Antibody substitutions against a rhodanese domain-containing protein

An arginine on one of the target's helices, held in salt bridges by acidic light-chain residues, is the landmark of this site. The target is a rhodanese domain-containing protein from jawed vertebrates, and the binder is an antibody Fv. All structures and binding outcomes here are computed, not measured in an experiment.

Target sequence: MADCLILNVFCVDSEVSYKQLKTMFPSSSIQLFDVRNPDEFEAGHIPGSTNVPLGELQEALRLSSDQFKQRFGVRAPHKEDSSIVVYCQRGRRSATALDIMWALGFSRARHYAGGYSDWVQREEQ

Starting design: VH: QITLKESGPTLVKPTQTLTLTCTVSGFSLTKYSVHWIRQPPGKALEWLGVIYLKGSTYYNAAFMSRLTITKDNSKNQVVLTMNNMDPVDTATYYCARKSGDTNAFDYWGQGTLVTVSS VL: DIQMTQSPSSLSASVGDRVTITCKASQDIYNQLAWYQQKPGKAPKLLIYDNDERYTGVPDRFSGSGYGTDFTFTISSLQPEDIATYFCQQSLSESLTFGQGTKLEIK

Co-folded model of the target and the binder:
């Protein structure tokens, strides 16, 4: 696992489209995290998402499973999970969130790059 | 169009309670949070706290024992109350709005200088 | 709390000069940094957010760069109206912190 370019599969498959995200919703195993600030989340968010603000993300992922569930009300992600999706407003914060998660060993985490802006636009159609 | 304006006393005696009101226009307090920030003369800005959309608060640990932030959405007002004022609390007090798109303070009030002296 | 340390504390430069101001964070803040301009007696104005994005209406002579703990703010060609104090702010933690500022003078 030395270099993204050498493996290529890792870097190419880092994004989830709106369509892919909609397909994942019937699965109870999806773990959707909104890394925006709490006030953004309160103003509106993707249904079924859990707010884990970017500034809390590294600390949150180092919690024990019990501590994570107590703090966020959902099960902790496992490093092997392929169902982890993060998003923010427009994709910049969630790209940073992926860097954090990959550095901590969550190698299959992806992000919805269009973010809440794209979600709202698509749901209006 | 978007404005914030701080109002309240400019002179406070030590031990007294400061109450400042931020009146906002051009946006809704049900959609944006308002922060309080102060700047002692010639010194760095110090973030004091925020009141979130649904009324929960988060305060700078250095001030949390004497700081209260409340709001009235219908009056477009966010109120800072700071107990037990001391001369070191002399500062310009600002309210500011944080934007989700920038994750930064894009609109600030003009500020109000509060002097704490006997 | 995340400490933000700016340098230099003051700076004097001529019109047309390239000006560089640095900001260091006490821990990794990734790209979560903003730069503000504050003129005497005025509220701060947002210039740069997300480390390198210019806010609306900000001239392109203002730029930011960096990642992690070391950040740089640059004015490519100093103008007379750029006399102000400049400061950074980490936007990662809700316990927000600001750099102490750099006072910029012309001459």
């Amino acid at each position: 696992m030395a270099d993204c370019l050498i493996l290529n599969v890792f870097c190419v498959d880092s994004e989830v489209s709106y369509k892919q995200l909609k397909t994942m919703f019937p699965s109870s195993s999806i773990q959707l995290f909104d890394v925006r600030n709490p006030d953004e989340f309160e103003a509106g968010h993707i249904p079924g998402s859990t707010n884990v603000p970017l500034g809390e993300l590294q600390e949150a992922l180092r919690l024990s499973s019990d501590q994570f569930k107590q703090r966020f009300g959902v099960r902790a992600p496992h490093k092997e999970d392929s169902s982890i999706v993060v998003y923010c407003q427009r994709g910049r914060r969630s790209a940073t969130a992926l860097d954090i998660m990959w550095a901590l060993g969550f190698s299959r985490a992806r992000h919805y790059a269009g973010g809440y802006s794209d979600w709202v636009q698509r749901e209006e159609q | 169009q978007i404005t914030l304006k701080e109002s309240g006393p400019t002179l406070v005696k030590p031990t007294q309670t400061l109450t400042l009101t931020c009146t906002v226009s051009g946006f809704s307090l049900t959609k944006y949070s308002v922060h309080w920030i102060r700047q002692p003369p010639g010194k760095a800005l110090e973030w004091l706290g925020v009141i979130y959309l649904k009324g929960s608060t988060y305060y700078n640990a250095a001030f949390m024992s004497r700081l209260t932030i409340t709001k009235d959405n219908s009056k477009n007002q966010v109120v800072l109350t700071m107990n037990n004022m001391d001369p070191v609390d002399t500062a310009t007090y600002y309210c500011a709005r944080k934007s989700g798109d920038t994750n930064a303070f894009d609109y600030w009030g003009q500020g109000t200088l509060v002097t704490v002296s006997s | 709390d995340i400490q933000m340390t700016q340098s230099p504390s003051s700076l004097s430069a001529s019109v047309g000069d390239r000006v560089t101001i640095t900001c260091k964070a006490s821990q990794d803040i990734y790209n979560q940094l903003a730069w503000y301009q504050q003129k005497p007696g005025k509220a701060p104005k947002l210039l740069i957010y997300d480390n390198d994005e210019r806010y609306t209406g900000v001239p392109d002579r203002f730029s930011g760069s960096g990642y992690g703990t070391d950040f740089t703010f640059t004015i490519s060609s100093l103008q007379p109206e750029d006399i102000a104090t400049y400061f950074c702010q980490q936007s990662l933690s809700e316990s927000l912190t600001f750099g102490q500022g750099t006072k910029l003078e012309i001459k």

Numbering is sequential along each chain. The landmark, target R92, pairs with light-chain D52 and E53. Light-chain Y30 rests against target T96 and I100, while heavy-chain CDR-H2 faces an acidic stretch around target D39 and E42. Each variant is built on and compared with the baseline, the best design so far.

Problem: How does heavy-chain L53I look for predicted binding?

Solution: Unremarkable, with modelled binding essentially unchanged. In CDR-H2, leucine touches target D39, E42 and A43 and makes a backbone hydrogen bond to E42. Isoleucine keeps only the packing against E42 and A43, suggesting that the other contacts matter little. Leucine stays.

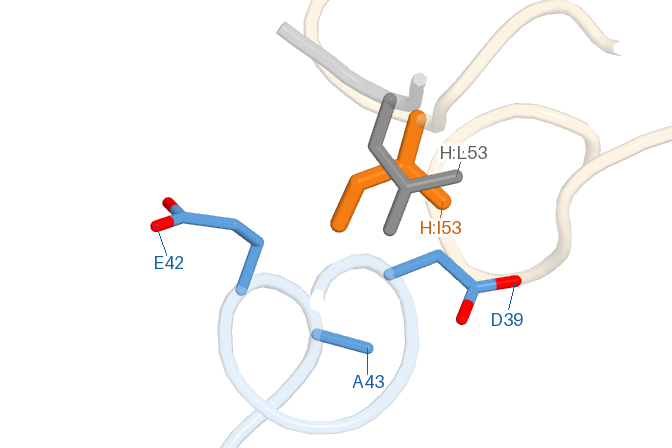
Heavy-chain L53I, with the old side chain gray, the new one orange, and target D39, E42 and A43 blue. In every panel, a dashed line is a polar contact in that particular model; the text follows the consensus of the predictions, so the two can differ.

Problem: Judge the heavy-chain L53R variant: does predicted binding drop?

Solution: Yes, it is predicted to drop, and leucine stays. The variant cannot be placed reliably, so its contacts are unknown. Arginine may be too long for leucine's spot, despite the acidic surroundings.

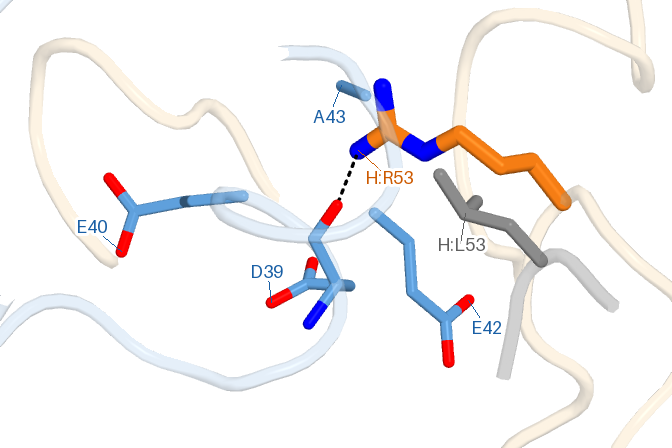
Heavy-chain L53R beside target D39, E40, E42 and A43.

Problem: True or false: compared with the baseline, heavy-chain K54H changes computed binding very little.

Solution: False; computed binding deteriorates. This CDR-H2 lysine lies against target E42 and makes a backbone hydrogen bond to it. The histidine variant's position is uncertain, but a flexible, positive side chain plausibly suits the glutamate better than a mostly neutral ring. Lysine is kept.

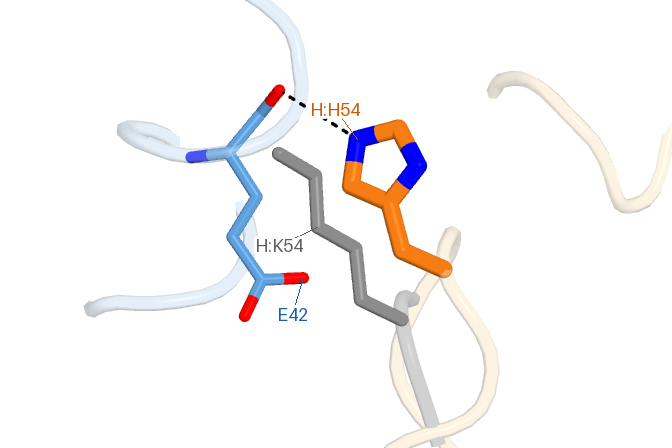
Heavy-chain K54H beside target E42.

Problem: Is heavy-chain N103D predicted to be a gain-of-affinity substitution?

Solution: No, it sharply reduces predicted affinity. The CDR-H3 asparagine hydrogen-bonds to target N37, and the variant yields no trustworthy structure for comparison. Repulsion from the nearby acidic stretch is one possible cause. Asparagine remains.

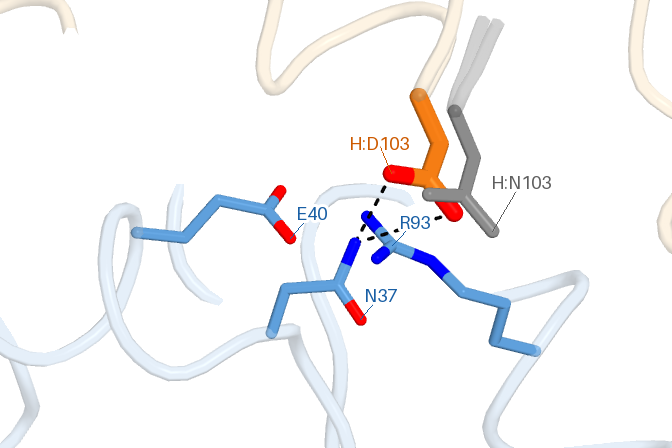
Heavy-chain N103D with target N37, E40 and R93.

Problem: How does light-chain Y30R look for modelled binding?

Solution: Very poor; modelled binding deteriorates greatly. The CDR-L1 tyrosine covers target T96 and I100. Where arginine would settle is unclear, but its charge probably makes it a poor partner for this largely nonpolar surface. Tyrosine stays.

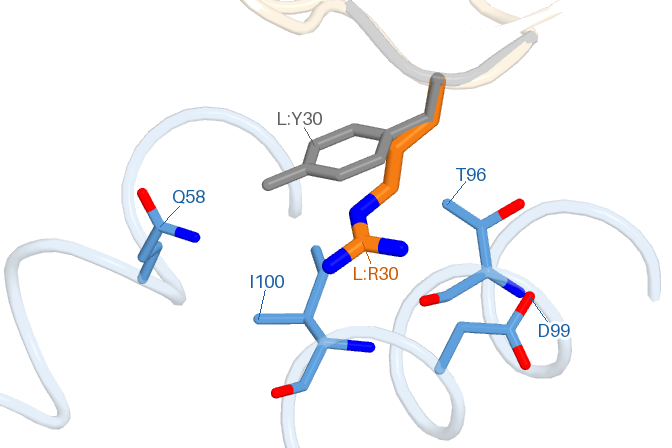
Light-chain Y30R, laid onto the earlier design's pose, with target Q58, T96, D99 and I100.

Problem: Judge the heavy-chain Y52R variant: is binding expected to drop?

Solution: No, predicted binding climbs steeply, and this variant becomes the baseline. In CDR-H2, tyrosine rests on target P38 and D39, whereas arginine lies against P38 and E42. Its positive charge probably suits the acidic stretch, although no salt bridge is modelled. Elsewhere, light-chain D50 gains packing and a backbone hydrogen bond with target R92, which may contribute.

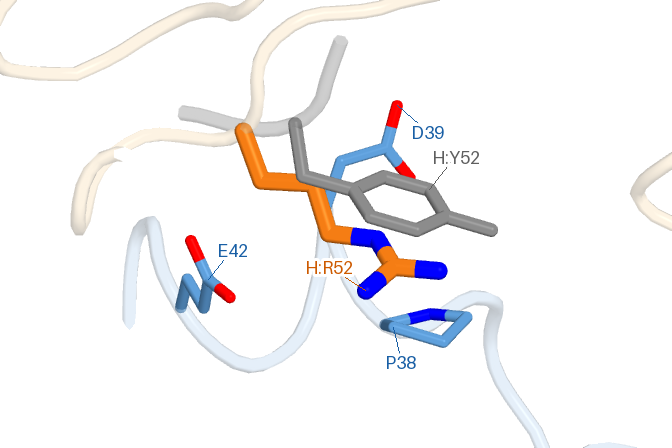
Heavy-chain Y52R with target P38, D39 and E42.

Problem: True or false: light-chain Y30W changes the baseline's predicted binding very little.

Solution: True. Tryptophan preserves tyrosine's contacts with target T96 and I100 and also reaches Q58. Light-chain D50 gains a salt bridge to target R92, and light-chain Y67 a hydrogen bond to target D99, without evident benefit. Either aromatic ring seems to serve where arginine does not, and tyrosine is retained.

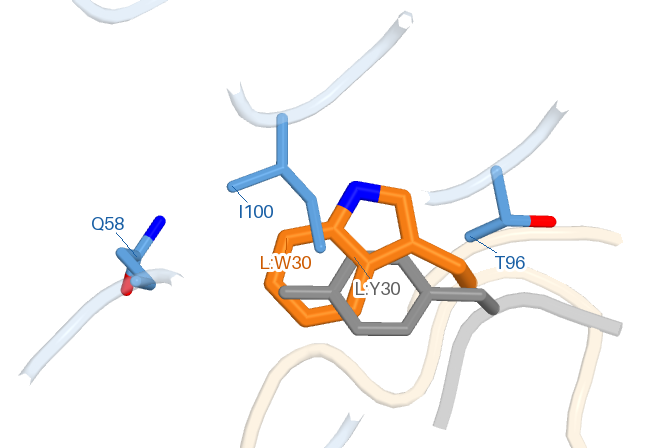
Light-chain Y30W with target Q58, T96 and I100.

Problem: With heavy-chain R52 now present, is heavy-chain N103D a predicted gain-of-affinity substitution?

Solution: No, it reduces computed affinity and is again set aside. Like asparagine, aspartate hydrogen-bonds to target N37 and touches target R93. It adds a salt bridge to R93, but also brings negative charge close to target E40. Hydrogen bonds disappear between heavy-chain G100 and target R93, light-chain N31 and target T96, and light-chain D50 and target R92. Repulsion and these losses probably outweigh the new bridge.

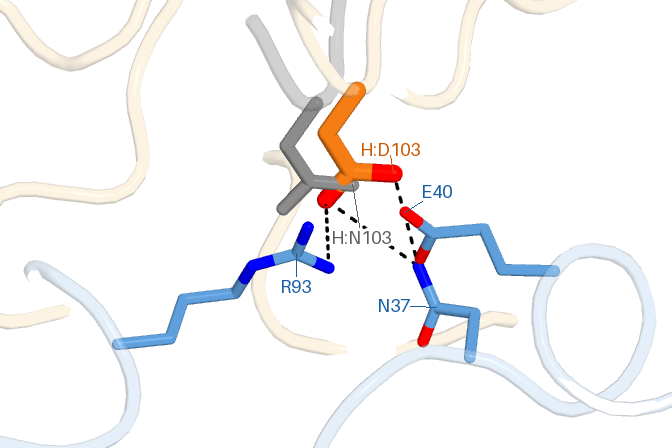
Heavy-chain N103D beside target N37, E40 and R93.

Problem: How does heavy-chain L53Y look for computed binding?

Solution: Poor; computed binding deteriorates, so leucine stays. Tyrosine still meets target E42 and A43 but lacks leucine's backbone hydrogen bond. Heavy-chain K54 also loses its hold on target E42, and heavy-chain G100 its bond to target R93. Since isoleucine is tolerated and arginine is not, excess size is a plausible explanation.

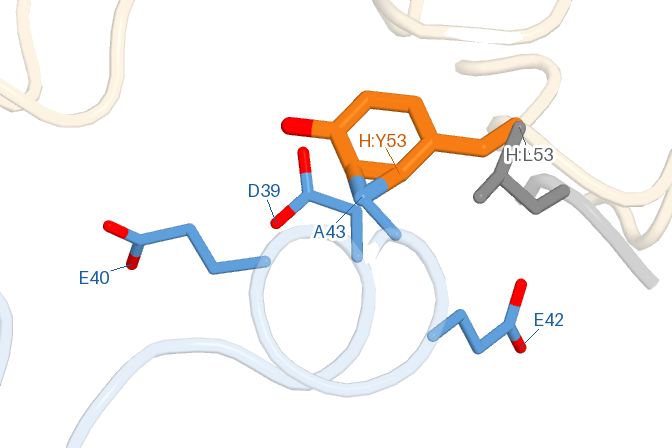
Heavy-chain L53Y with target D39, E40, E42 and A43.

Problem: Judge the light-chain E53V variant: does modelled binding drop?

Solution: No, it holds roughly steady in the prediction. The CDR-L2 glutamate forms a salt bridge with target R92, which valine only grazes. Light-chain D50 picks up a bridge to that arginine, perhaps compensating. The baseline keeps glutamate.

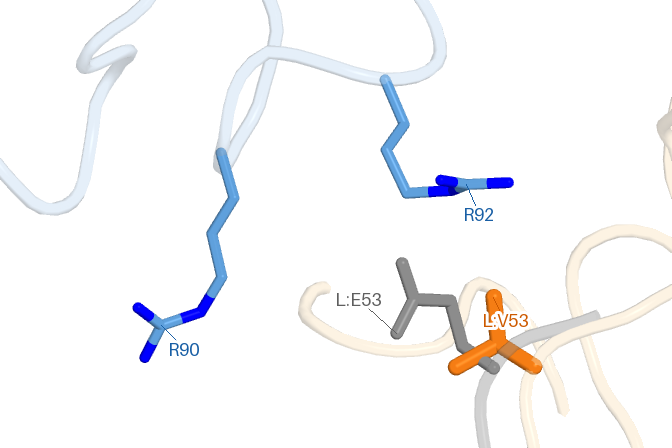
Light-chain E53V with target R90 and R92.

Problem: True or false: compared with the baseline, light-chain N31D changes predicted binding very little.

Solution: False; predicted binding improves, and the substitution is carried forward. This CDR-L1 position trades a hydrogen bond to target T96 for a salt bridge with target R92. Bridges also form from heavy-chain K98 to target D39 and from light-chain D50 to target R90, and light-chain Y30 reaches target L54. Better charge pairing appears to outweigh the hydrogen bonds that heavy-chain L53, G100 and N103 give up.

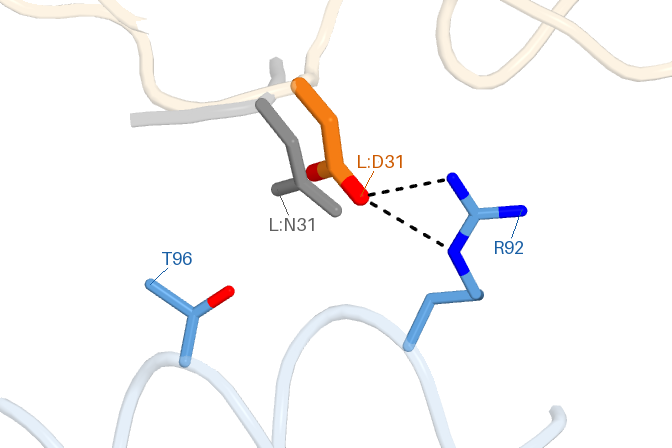
Light-chain N31D with target R92 and T96.

Problem: Is heavy-chain G100T expected to be a gain-of-affinity substitution?

Solution: Yes, predicted affinity improves, and threonine joins the baseline. In CDR-H3, glycine only brushes target E40, Q89 and R93, and threonine makes similarly faint contact with E40, A43 and Q89. The contacts do not explain the gain, though replacing glycine may stiffen the loop.

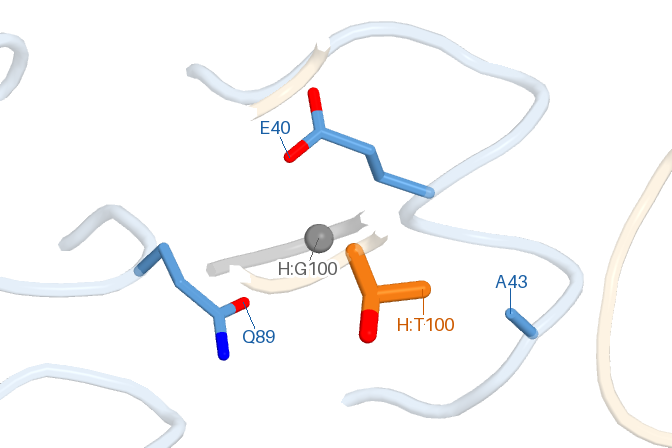
Heavy-chain G100T with target E40, A43 and Q89.

Problem: How does heavy-chain L53T look for modelled binding?

Solution: Promising: modelled binding improves, and the substitution is kept. In this baseline, leucine touches only target A43. Threonine keeps that contact and hydrogen-bonds to the backbone of target E42 and A43, while heavy-chain G55 and S56 gain backbone hydrogen bonds to target E42. Its compact shape may let the loop settle where arginine and tyrosine crowd it, and it offers a hydroxyl that isoleucine lacks.

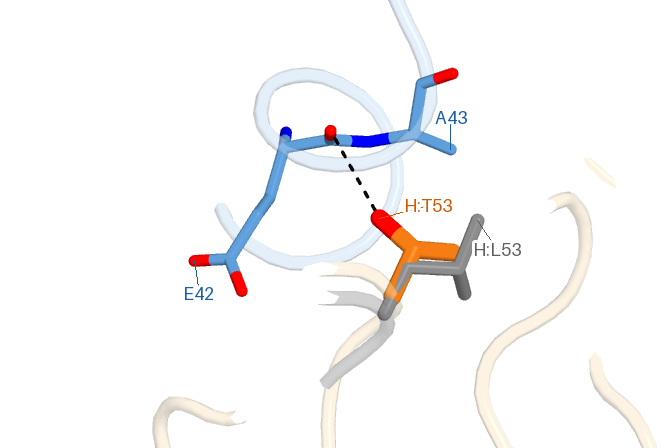
Heavy-chain L53T with target E42 and A43.

Problem: Judge the light-chain S91T variant: does computed binding drop?

Solution: No, computed binding stays about level. Serine and threonine at this CDR-L3 position both make a backbone hydrogen bond to target N37, so the extra methyl group seems to matter little. Serine stays.

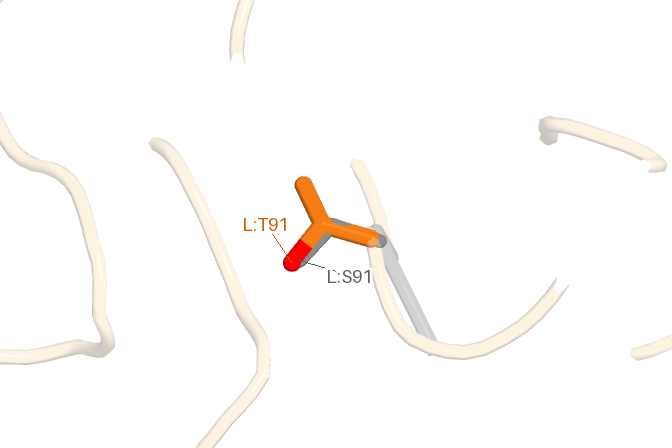
Close-up of light-chain S91T, with no target residue near enough to be drawn.

The best design overall combines heavy-chain Y52R/L53T/G100T with light-chain N31D. Its predicted binding is far better than the starting design's, and its interface is modelled with confidence.

Final design: VH: QITLKESGPTLVKPTQTLTLTCTVSGFSLTKYSVHWIRQPPGKALEWLGVIRTKGSTYYNAAFMSRLTITKDNSKNQVVLTMNNMDPVDTATYYCARKSTDTNAFDYWGQGTLVTVSS VL: DIQMTQSPSSLSASVGDRVTITCKASQDIYDQLAWYQQKPGKAPKLLIYDNDERYTGVPDRFSGSGYGTDFTFTISSLQPEDIATYFCQQSLSESLTFGQGTKLEIK

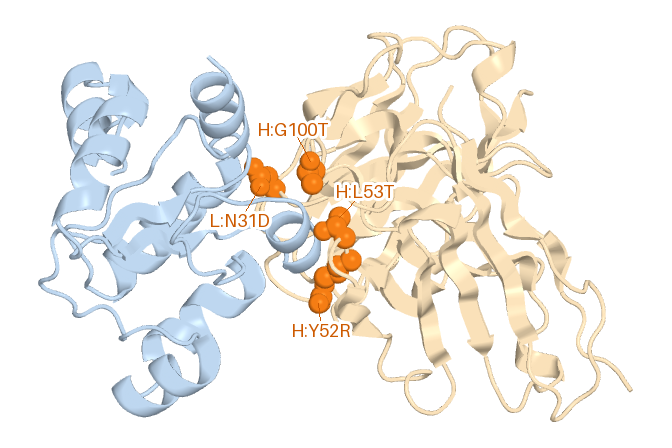
The whole final complex, with the target pale blue, the binder pale orange and side chains that differ from the start as orange spheres.

Along the target's acidic stretch, the predictions favor arginine at heavy-chain 52, a small hydrogen-bonding threonine at 53 and lysine over histidine at 54. In heavy-chain CDR-H3, they favor threonine over glycine at 100 and a neutral asparagine at 103, both resting against target E40 in the final model. On the light-chain side, they favor aspartate at 31, facing target R92, and an aromatic ring at 30, over target T96 and I100. Light-chain 53 tolerates valine, and 91 threonine.

The predictions argue against long or bulky side chains at heavy-chain 53, aspartate at heavy-chain 103 and arginine at light-chain 30. Complementary charge appears to help where the side chain has room and its own charge stays clear of similar ones on the target.